The target is a DUF1617 family protein from Lactobacillales.

Target sequence: MTQITIETKQKMIYFYQLISAVKARGRQSRAITKFGKLLTEKLGELQEDEKELIARFFEVTEDGNAKKDDEGNLVLLDDAILEDYDAEWDDLHAESVVIDLTEYHPYLTHLISGLLDWNQELSGADAVIYDELLDQLEEIGTEDAE

Starting minibinder sequence: GFYNMKIKTKEDLEKFVRAFLKELMKEGFGYFTAKGELKEFAFRYRLISPDSEELDEIFEKVWKELEEEEQ

The predicted pose of the binder on its target:
Amino acid sequence: MTQITIETKQKMIYFYQLISAVKARGRQSRAITKFGKLLTEKLGELQEDEKELIARFFEVTEDGNAKKDDEGNLVLLDDAILEDYDAEWDDLHAESVVIDLTEYHPYLTHLISGLLDWNQELSGADAVIYDELLDQLEEIGTEDAE
Amino acid sequence: GFYNMKIKTKEDLEKFVRAFLKELMKEGFGYFTAKGELKEFAFRYRLISPDSEELDEIFEKVWKELEEEEQ
């Protein structure tokens, strides 16, 4: 029932960068840490998808990272097309992600207050991403009160 | 783009990071969104761990230098 839908996985990465940097104490810190864990789980899923995608286009190590030749160039597999890789990468990061907040719900108020109390100057795209995250969280809180 | 980067040394990595972040600043990225972009790009093409201390140190150095040049 209670959930957040993040428009793109790229925005999820930005949300994580913000959340991981927030300074807080007590209940706010706990809420931020727990929300960060939810994001980390989804980022882990994204990383698995990224590794799978890389392995379809490049020679890879046992760890799933693309190999390099003696000149430092990535090694495309036979029949692999770099433009297709770039398009699939972009499509992957454009996918939405849904995070179930049912068990997290008791911490939502503390997360919002922790973000509001965060004494960090933000400008440009950082400020936009902060506002978007806060707006989404506040909207969820309002819907739950109904 | 930066798709075919020949990065063999720390100096090469710093040159790449500087060019990459300079372009992001022109596009309006901030510290946190640029950091996210750099780390994902590093995984996409460079295969350097996004948690690499070397990448973090270079990001902090280069971002600070670029901010000082913004005037």

Nothing here is measured in a lab: the structures are predicted, and each effect is judged from the computed interface.

The first mutant is K8R, in a binder loop where the lysine rests against the target's E71. The substitution is predicted to be neutral. Arginine leans on the same glutamate and keeps the positive charge, so the target probably sees little difference. The starting design remains the template, the best design so far and the basis for the next mutant.

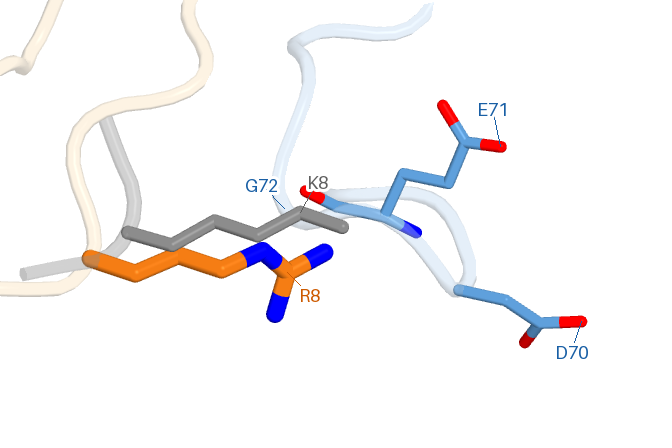
K8R beside the target's D70, E71 and G72, with the old side chain in gray, the new one in orange and target residues in blue. Dashes in these pictures mark polar contacts in a single prediction; some don't hold up in repeat predictions, and the text doesn't count them.

Y45R replaces a tyrosine in the binder's second helix that hydrogen bonds to the target's D86. No change in affinity is expected, and the tyrosine stays. Although arginine could in principle pair with an aspartate, here it only grazes the target's L74. The bond to D86 is lost at no apparent cost, which suggests that it contributes little.

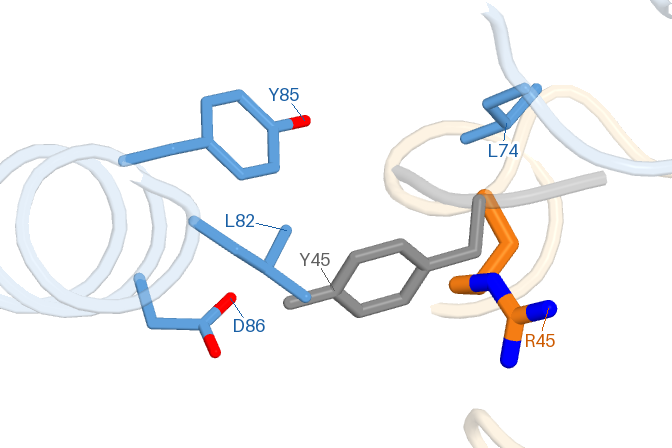
Y45R with the target's L74, L82, Y85 and D86.

On the same helix, F43L removes an aromatic ring that lies against the target's E50, K51 and I54. This mutant is predicted to improve binding. The leucine contacts the target's W89 instead, and a smaller, branched hydrophobic side chain may fit beside that tryptophan more comfortably than a rigid ring. F43L joins the template.

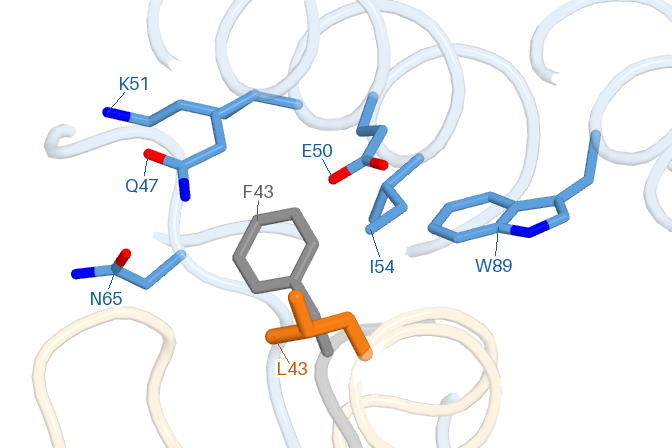
F43L among the target's Q47, E50, K51, I54, N65 and W89.

E40D shortens an acidic side chain on the binder. In the current template, E40 touches the target's I13 and H93, hydrogen bonds to H93, and sits close to the like charge of E50. The modelled interface deteriorates, so the glutamate is kept. Aspartate still touches I13, still bonds to H93 and even adds a hydrogen bond to W89, so the contacts do not readily explain the loss. Possibly the shorter side chain has less freedom to make those bonds while holding its charge away from E50.

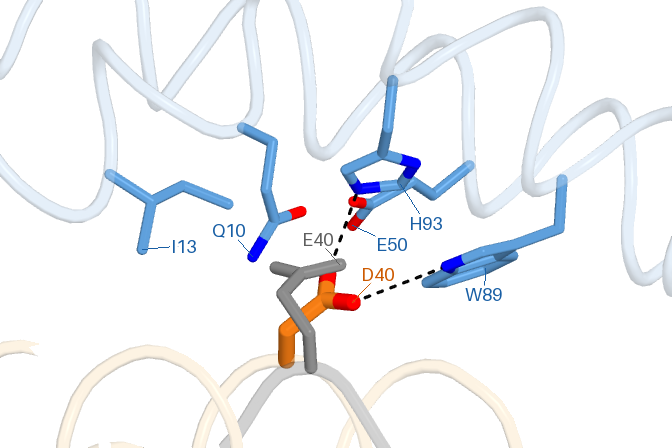
E40D with the target's Q10, I13, E50, W89 and H93.

Near the binder's N-terminus, K6A trims a lysine that lies along the target's E71 and forms a salt bridge with it. Predicted binding is about the same, and the template is unchanged. The salt bridge disappears, while the alanine's backbone hydrogen bonds to the target's N73. The new bond may compensate, or the charge pair may have been worth little, as is common where water can reach it.

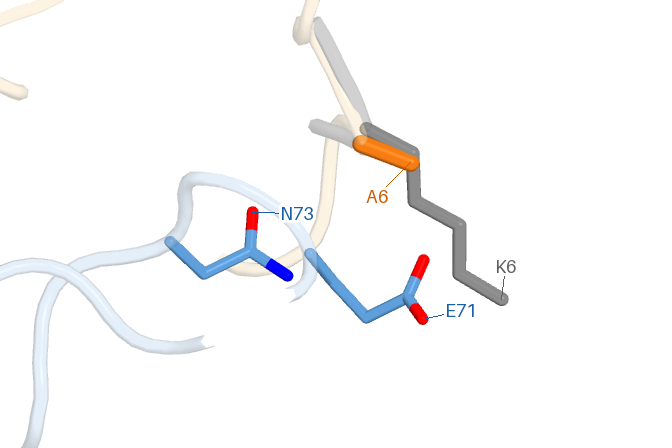
K6A next to the target's E71 and N73.

R46F acts at the end of the binder's second helix, where the arginine lies across the target's I54 and L74 and makes a backbone hydrogen bond to K68. The substitution is expected to enhance affinity. The phenylalanine itself only brushes L74, but the binder's L43 now reaches the target's E50 and I54, and its K8 bonds to the backbone of E71, while its E40 stops resting on H93. The benefit may come from taking a charge out of a hydrophobic neighborhood and letting nearby residues settle. R46F is carried forward alongside F43L.

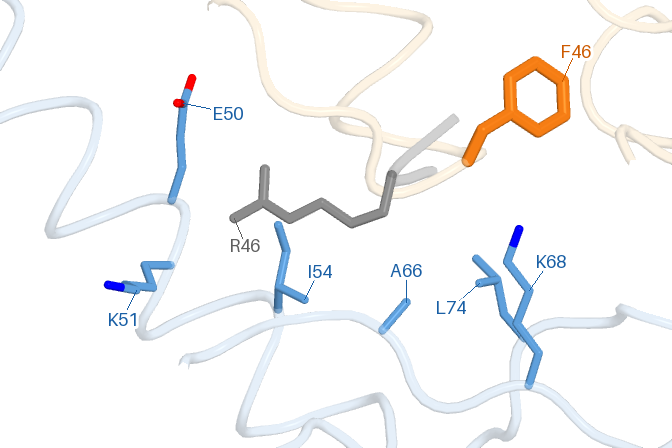
R46F with the target's E50, K51, I54, A66, K68 and L74.

In the binder loop just after that helix, L47W enlarges a leucine that contacts the target's I54, F58, A66 and L74. It is predicted to be beneficial. Tryptophan keeps I54 and A66, trades the others for K51 and N65, and hydrogen bonds to N65. Its broad ring and polar NH plausibly suit a site that mixes hydrophobic and polar groups. Contacts shift elsewhere too, with the binder's Y3, M5 and K6 engaging the target's L82, N73 and E71 as a few others loosen. The template now carries F43L, R46F and L47W.

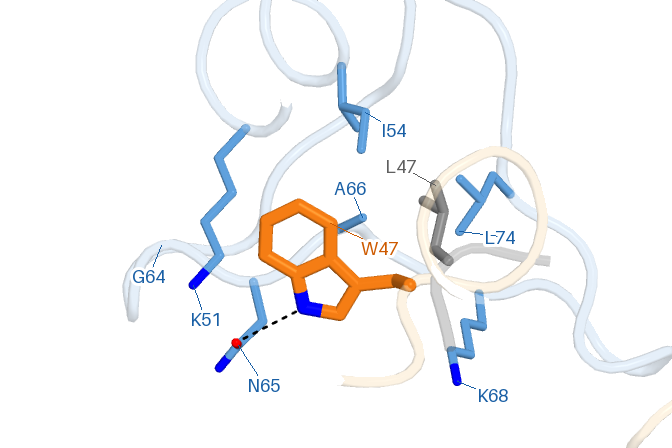
L47W amid the target's K51, I54, G64, N65, A66, K68 and L74.

F46E puts an acid in place of the binder's phenylalanine, whose only clear contact in this template is a backbone hydrogen bond to the target's K68. The mutant is predicted to impair binding severely, and F46 stays. Glutamate actually makes more contact, retaining that bond, touching the target's I54 and A66, and bonding to the backbone of A66. However, the binder's M5, I7 and K8 lose contacts with the target's N73, E71 and D70. Since phenylalanine has outperformed both arginine and glutamate, a likely reading is that charge of either sign is costly beside this hydrophobic patch.

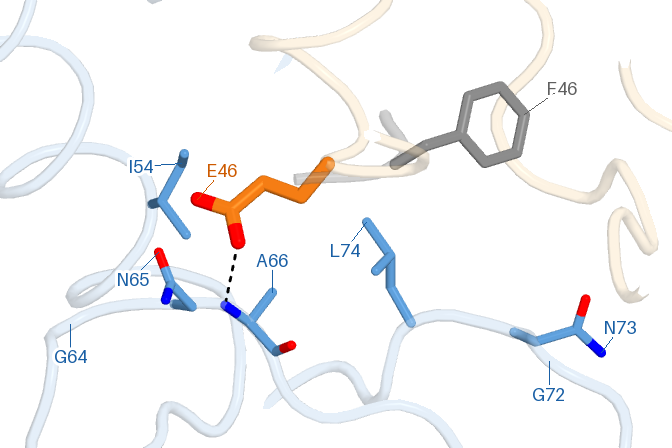
F46E with the target's I54, G64, N65, A66, G72, N73 and L74.

W47I swaps out the binder tryptophan that spans the target's K51, I54, N65 and A66 and hydrogen bonds to N65. Here the modelled interface deteriorates sharply. Isoleucine makes only glancing contact with the target's K68, and although the binder's F46 moves onto I54 and N65, its M5, I7 and K8 again lose contacts with the target loop. Hydrophobicity alone seems insufficient at this position, as neither leucine nor isoleucine has tryptophan's reach or its hydrogen bond donor. The template keeps W47.

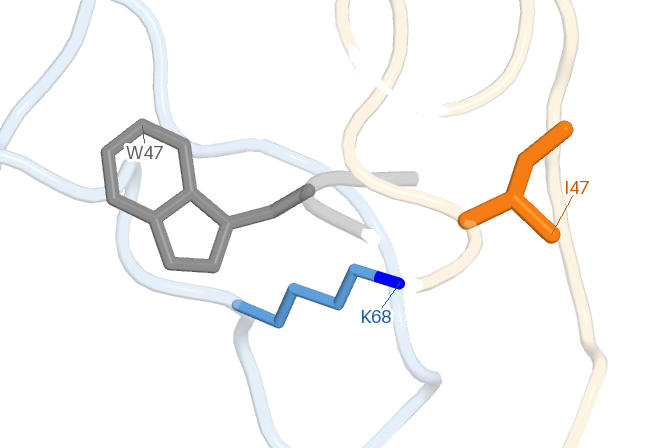
W47I near the target's K68, with the old binder laid onto the new pose.

Further along the same binder loop, P50L changes a proline that sits against the target's Q47. The predicted effect is neutral, and the proline is retained. Leucine meets the same glutamine, so the rigid proline ring appears unnecessary for this contact. Elsewhere, the binder's E40 exchanges its hydrogen bonds to the target's Q10 and W89 for one to H93, with no evident net effect.

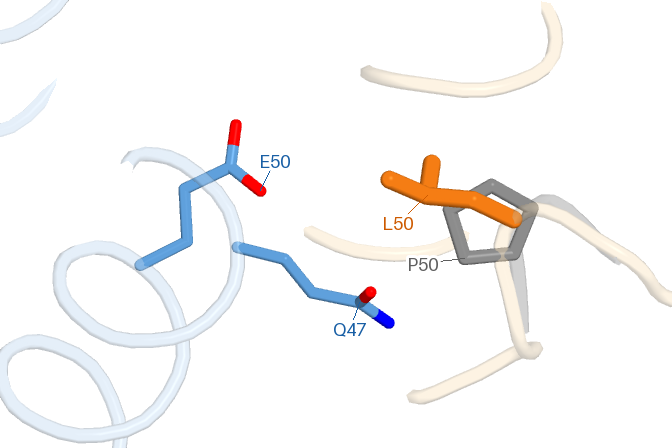
P50L beside the target's Q47 and E50.

G30K adds a long, basic side chain just before the binder's second helix, where the glycine has only faint contact with the target's S123 and D126. Affinity is expected to hold steady. Lysine lies along the target's S123, G124 and D126 but forms no salt bridge with the aspartate. There seems to be room for a side chain here but little reward for this one, and the template keeps its glycine.

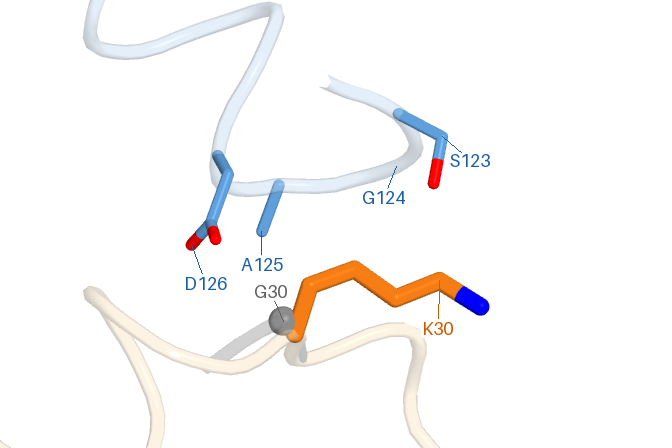
G30K along the target's S123, G124, A125 and D126.

K8R is now tested on the updated template, in which the binder's lysine touches the target's D70 and E71 and hydrogen bonds to the backbone of D70. Once more it is predicted to be neutral. Arginine preserves the hydrogen bond and the contact with E71, though it no longer rests against D70. Either basic residue apparently serves beside this acidic loop, and K8 remains.

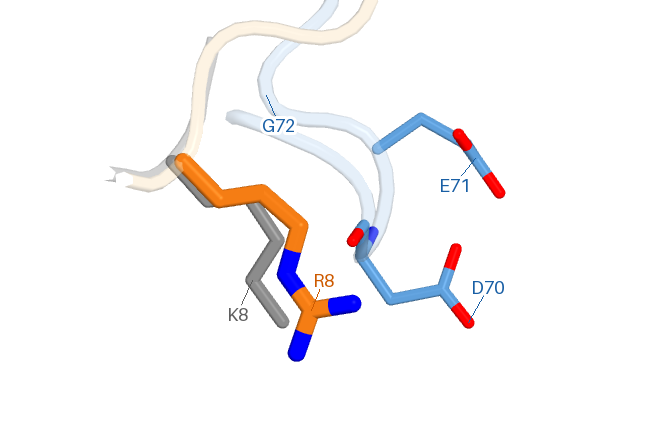
K8R in the updated template, with the target's D70, E71 and G72.

Back on the binder's second helix, E37D shortens a glutamate that hydrogen bonds to the target's Q10 and Y14 and leans on the tyrosine. Predicted binding hardly moves, leaving the template as it is. Aspartate reproduces all of these contacts, although the binder's T33 slips off the target's I129. Both acids can evidently reach the same partners in the model, so the ability to accept hydrogen bonds may matter more than length.

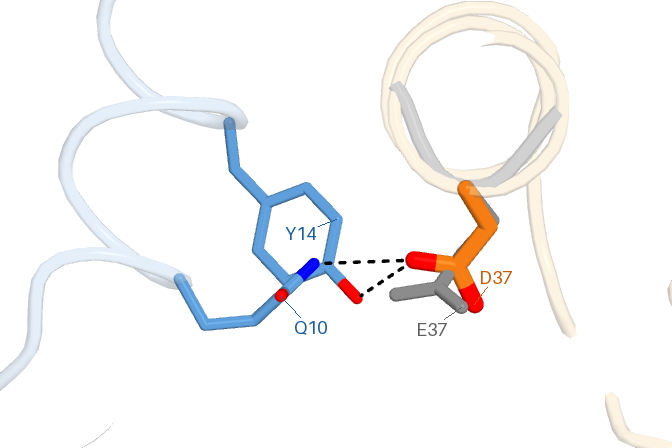
E37D facing the target's Q10 and Y14.

Y3E replaces the tyrosine near the binder's N-terminus that rests on the target's L82. The modelled interface is neither better nor worse, and the substitution is not adopted. Glutamate leaves L82 and just skims the target's N73. Nearby, the binder's K6 gains a salt bridge to the target's E71 while its M5 loses a backbone bond to N73. This end of the binder seems able to trade one modest contact for another.

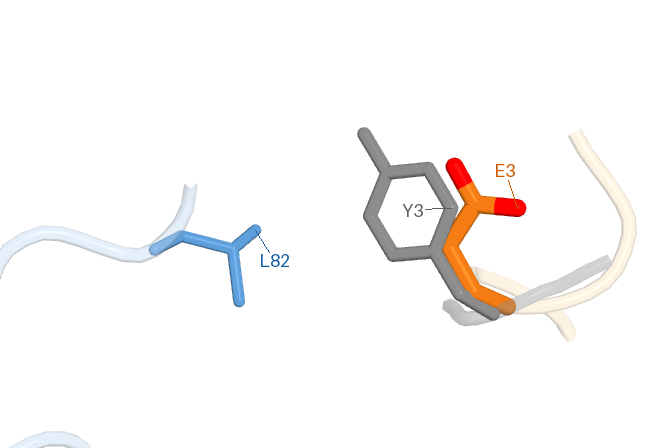
Y3E near the target's L82.

E40R reverses the charge of a binder glutamate that, in the present template, hydrogen bonds to the target's Q10 and W89 and touches W89 and H93. The substitution is predicted to be neutral, so E40 stays. Arginine gives up the hydrogen bonds and lies against the target's Q10, I13 and H93, without forming a salt bridge to E50. Contact along its long side chain may make up for the lost bonds.

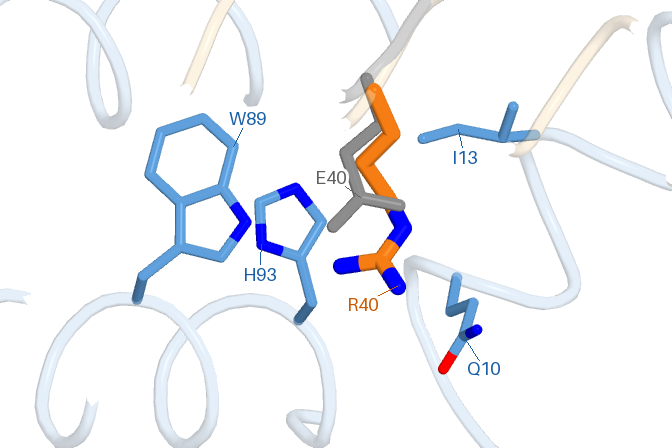
E40R among the target's Q10, I13, W89 and H93.

E40H offers a small polar ring in place of the same glutamate and its bonds to the target's Q10 and W89. No shift in affinity is expected, and the template is unchanged. Histidine touches the target's I13 and hydrogen bonds to E50, while the binder's L43 loses contact with W89. The position appears to accept several polar residues that each find their own partners. Only the short aspartate, tried on an earlier template, has fared worse.

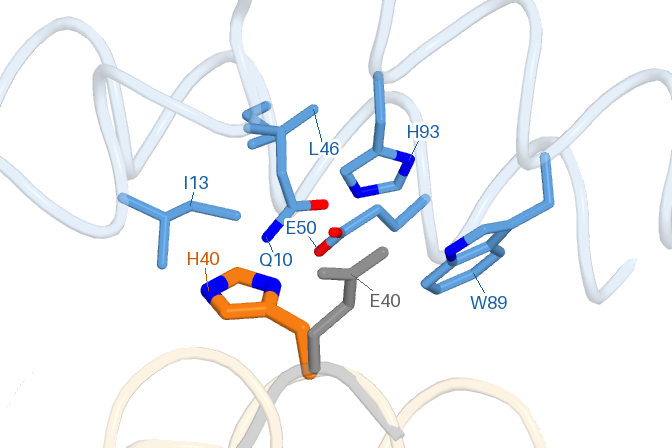
E40H with the target's Q10, I13, L46, E50, W89 and H93.

I7V removes a methyl group from a binder loop residue whose backbone hydrogen bonds to the backbone of the target's E71. This is predicted to leave binding much as it was, and I7 is kept. Valine maintains the bond and touches the target's G72, while the binder's K8 gains its own backbone bond to E71 and eases off D70. Because the pairing runs through the main chain, a small side chain change probably matters little.

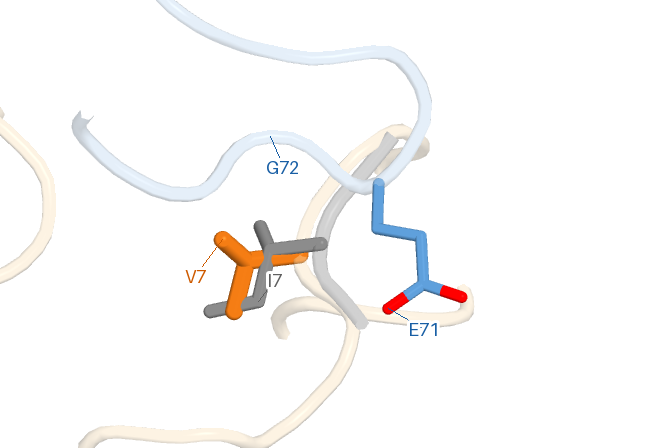
I7V against the target's E71 and G72.

F32H puts a smaller, polar ring where the binder's phenylalanine nestles among the target's Q17, L18, A21, W118, Q120, L122 and D126, with a backbone hydrogen bond to D126. The mutant is predicted to be neutral and is not carried forward. Histidine loses A21, Q120 and L122 but keeps the other contacts and the backbone bond. A flat ring on an anchored backbone may be enough here, despite how extensive the phenylalanine's contacts look.

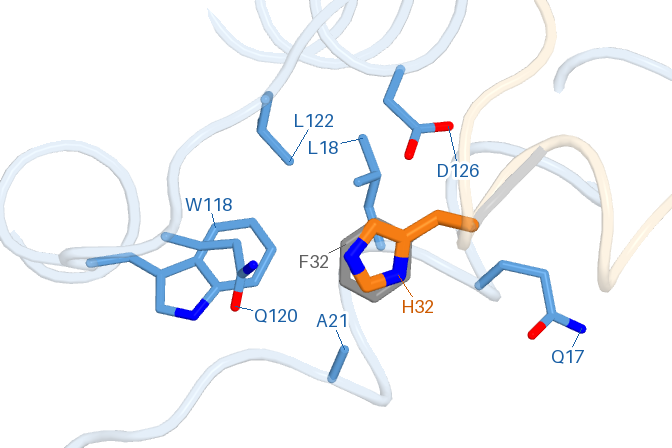
F32H surrounded by the target's Q17, L18, A21, W118, Q120, L122 and D126.

The best design overall combines F43L, R46F and L47W. Its interface is modelled with confidence, and it is predicted to bind far better than the starting design.

Final sequence: GFYNMKIKTKEDLEKFVRAFLKELMKEGFGYFTAKGELKEFALRYFWISPDSEELDEIFEKVWKELEEEEQ

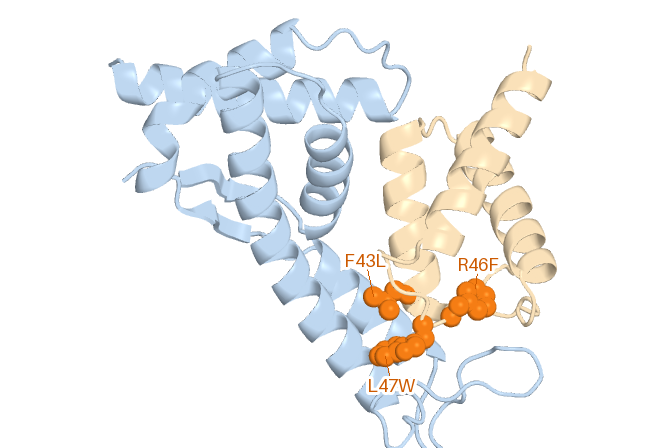
The whole final complex, with the target in pale blue, the binder in pale orange and the side chains that differ from the start as orange spheres.

Against this target, the predictions respond most to the binder residues around the target's I54 and the loop that follows it. They favor leucine over phenylalanine at binder position 43, between the target's E50, I54 and W89, and an uncharged aromatic residue at 46. At 47 they favor tryptophan, which covers the target's K51, I54 and A66 and hydrogen bonds to N65.

The rest of the modelled interface relies on the binder's M5, I7 and K8 bonding to the target loop from D70 to N73, and on its G28, Y31, F32 and T33 making backbone bonds to the target's A125 and D126. The binder's R44 also forms salt bridges with the target's D86 and D90, although neither R44 nor T33 is tested by substitution. Either ring tried suits binder position 32, either acid suits 37, and glutamate, arginine or histidine suits 40. The substitutions tried at 3, 6, 7, 8, 30, 45 and 50 make little predicted difference.

The predictions argue against aspartate at binder position 40, a charged residue at 46 and a smaller aliphatic residue at 47. They favor keeping the binder's N-terminal loop paired with the target, since that pairing loosens in both of the most deleterious mutants.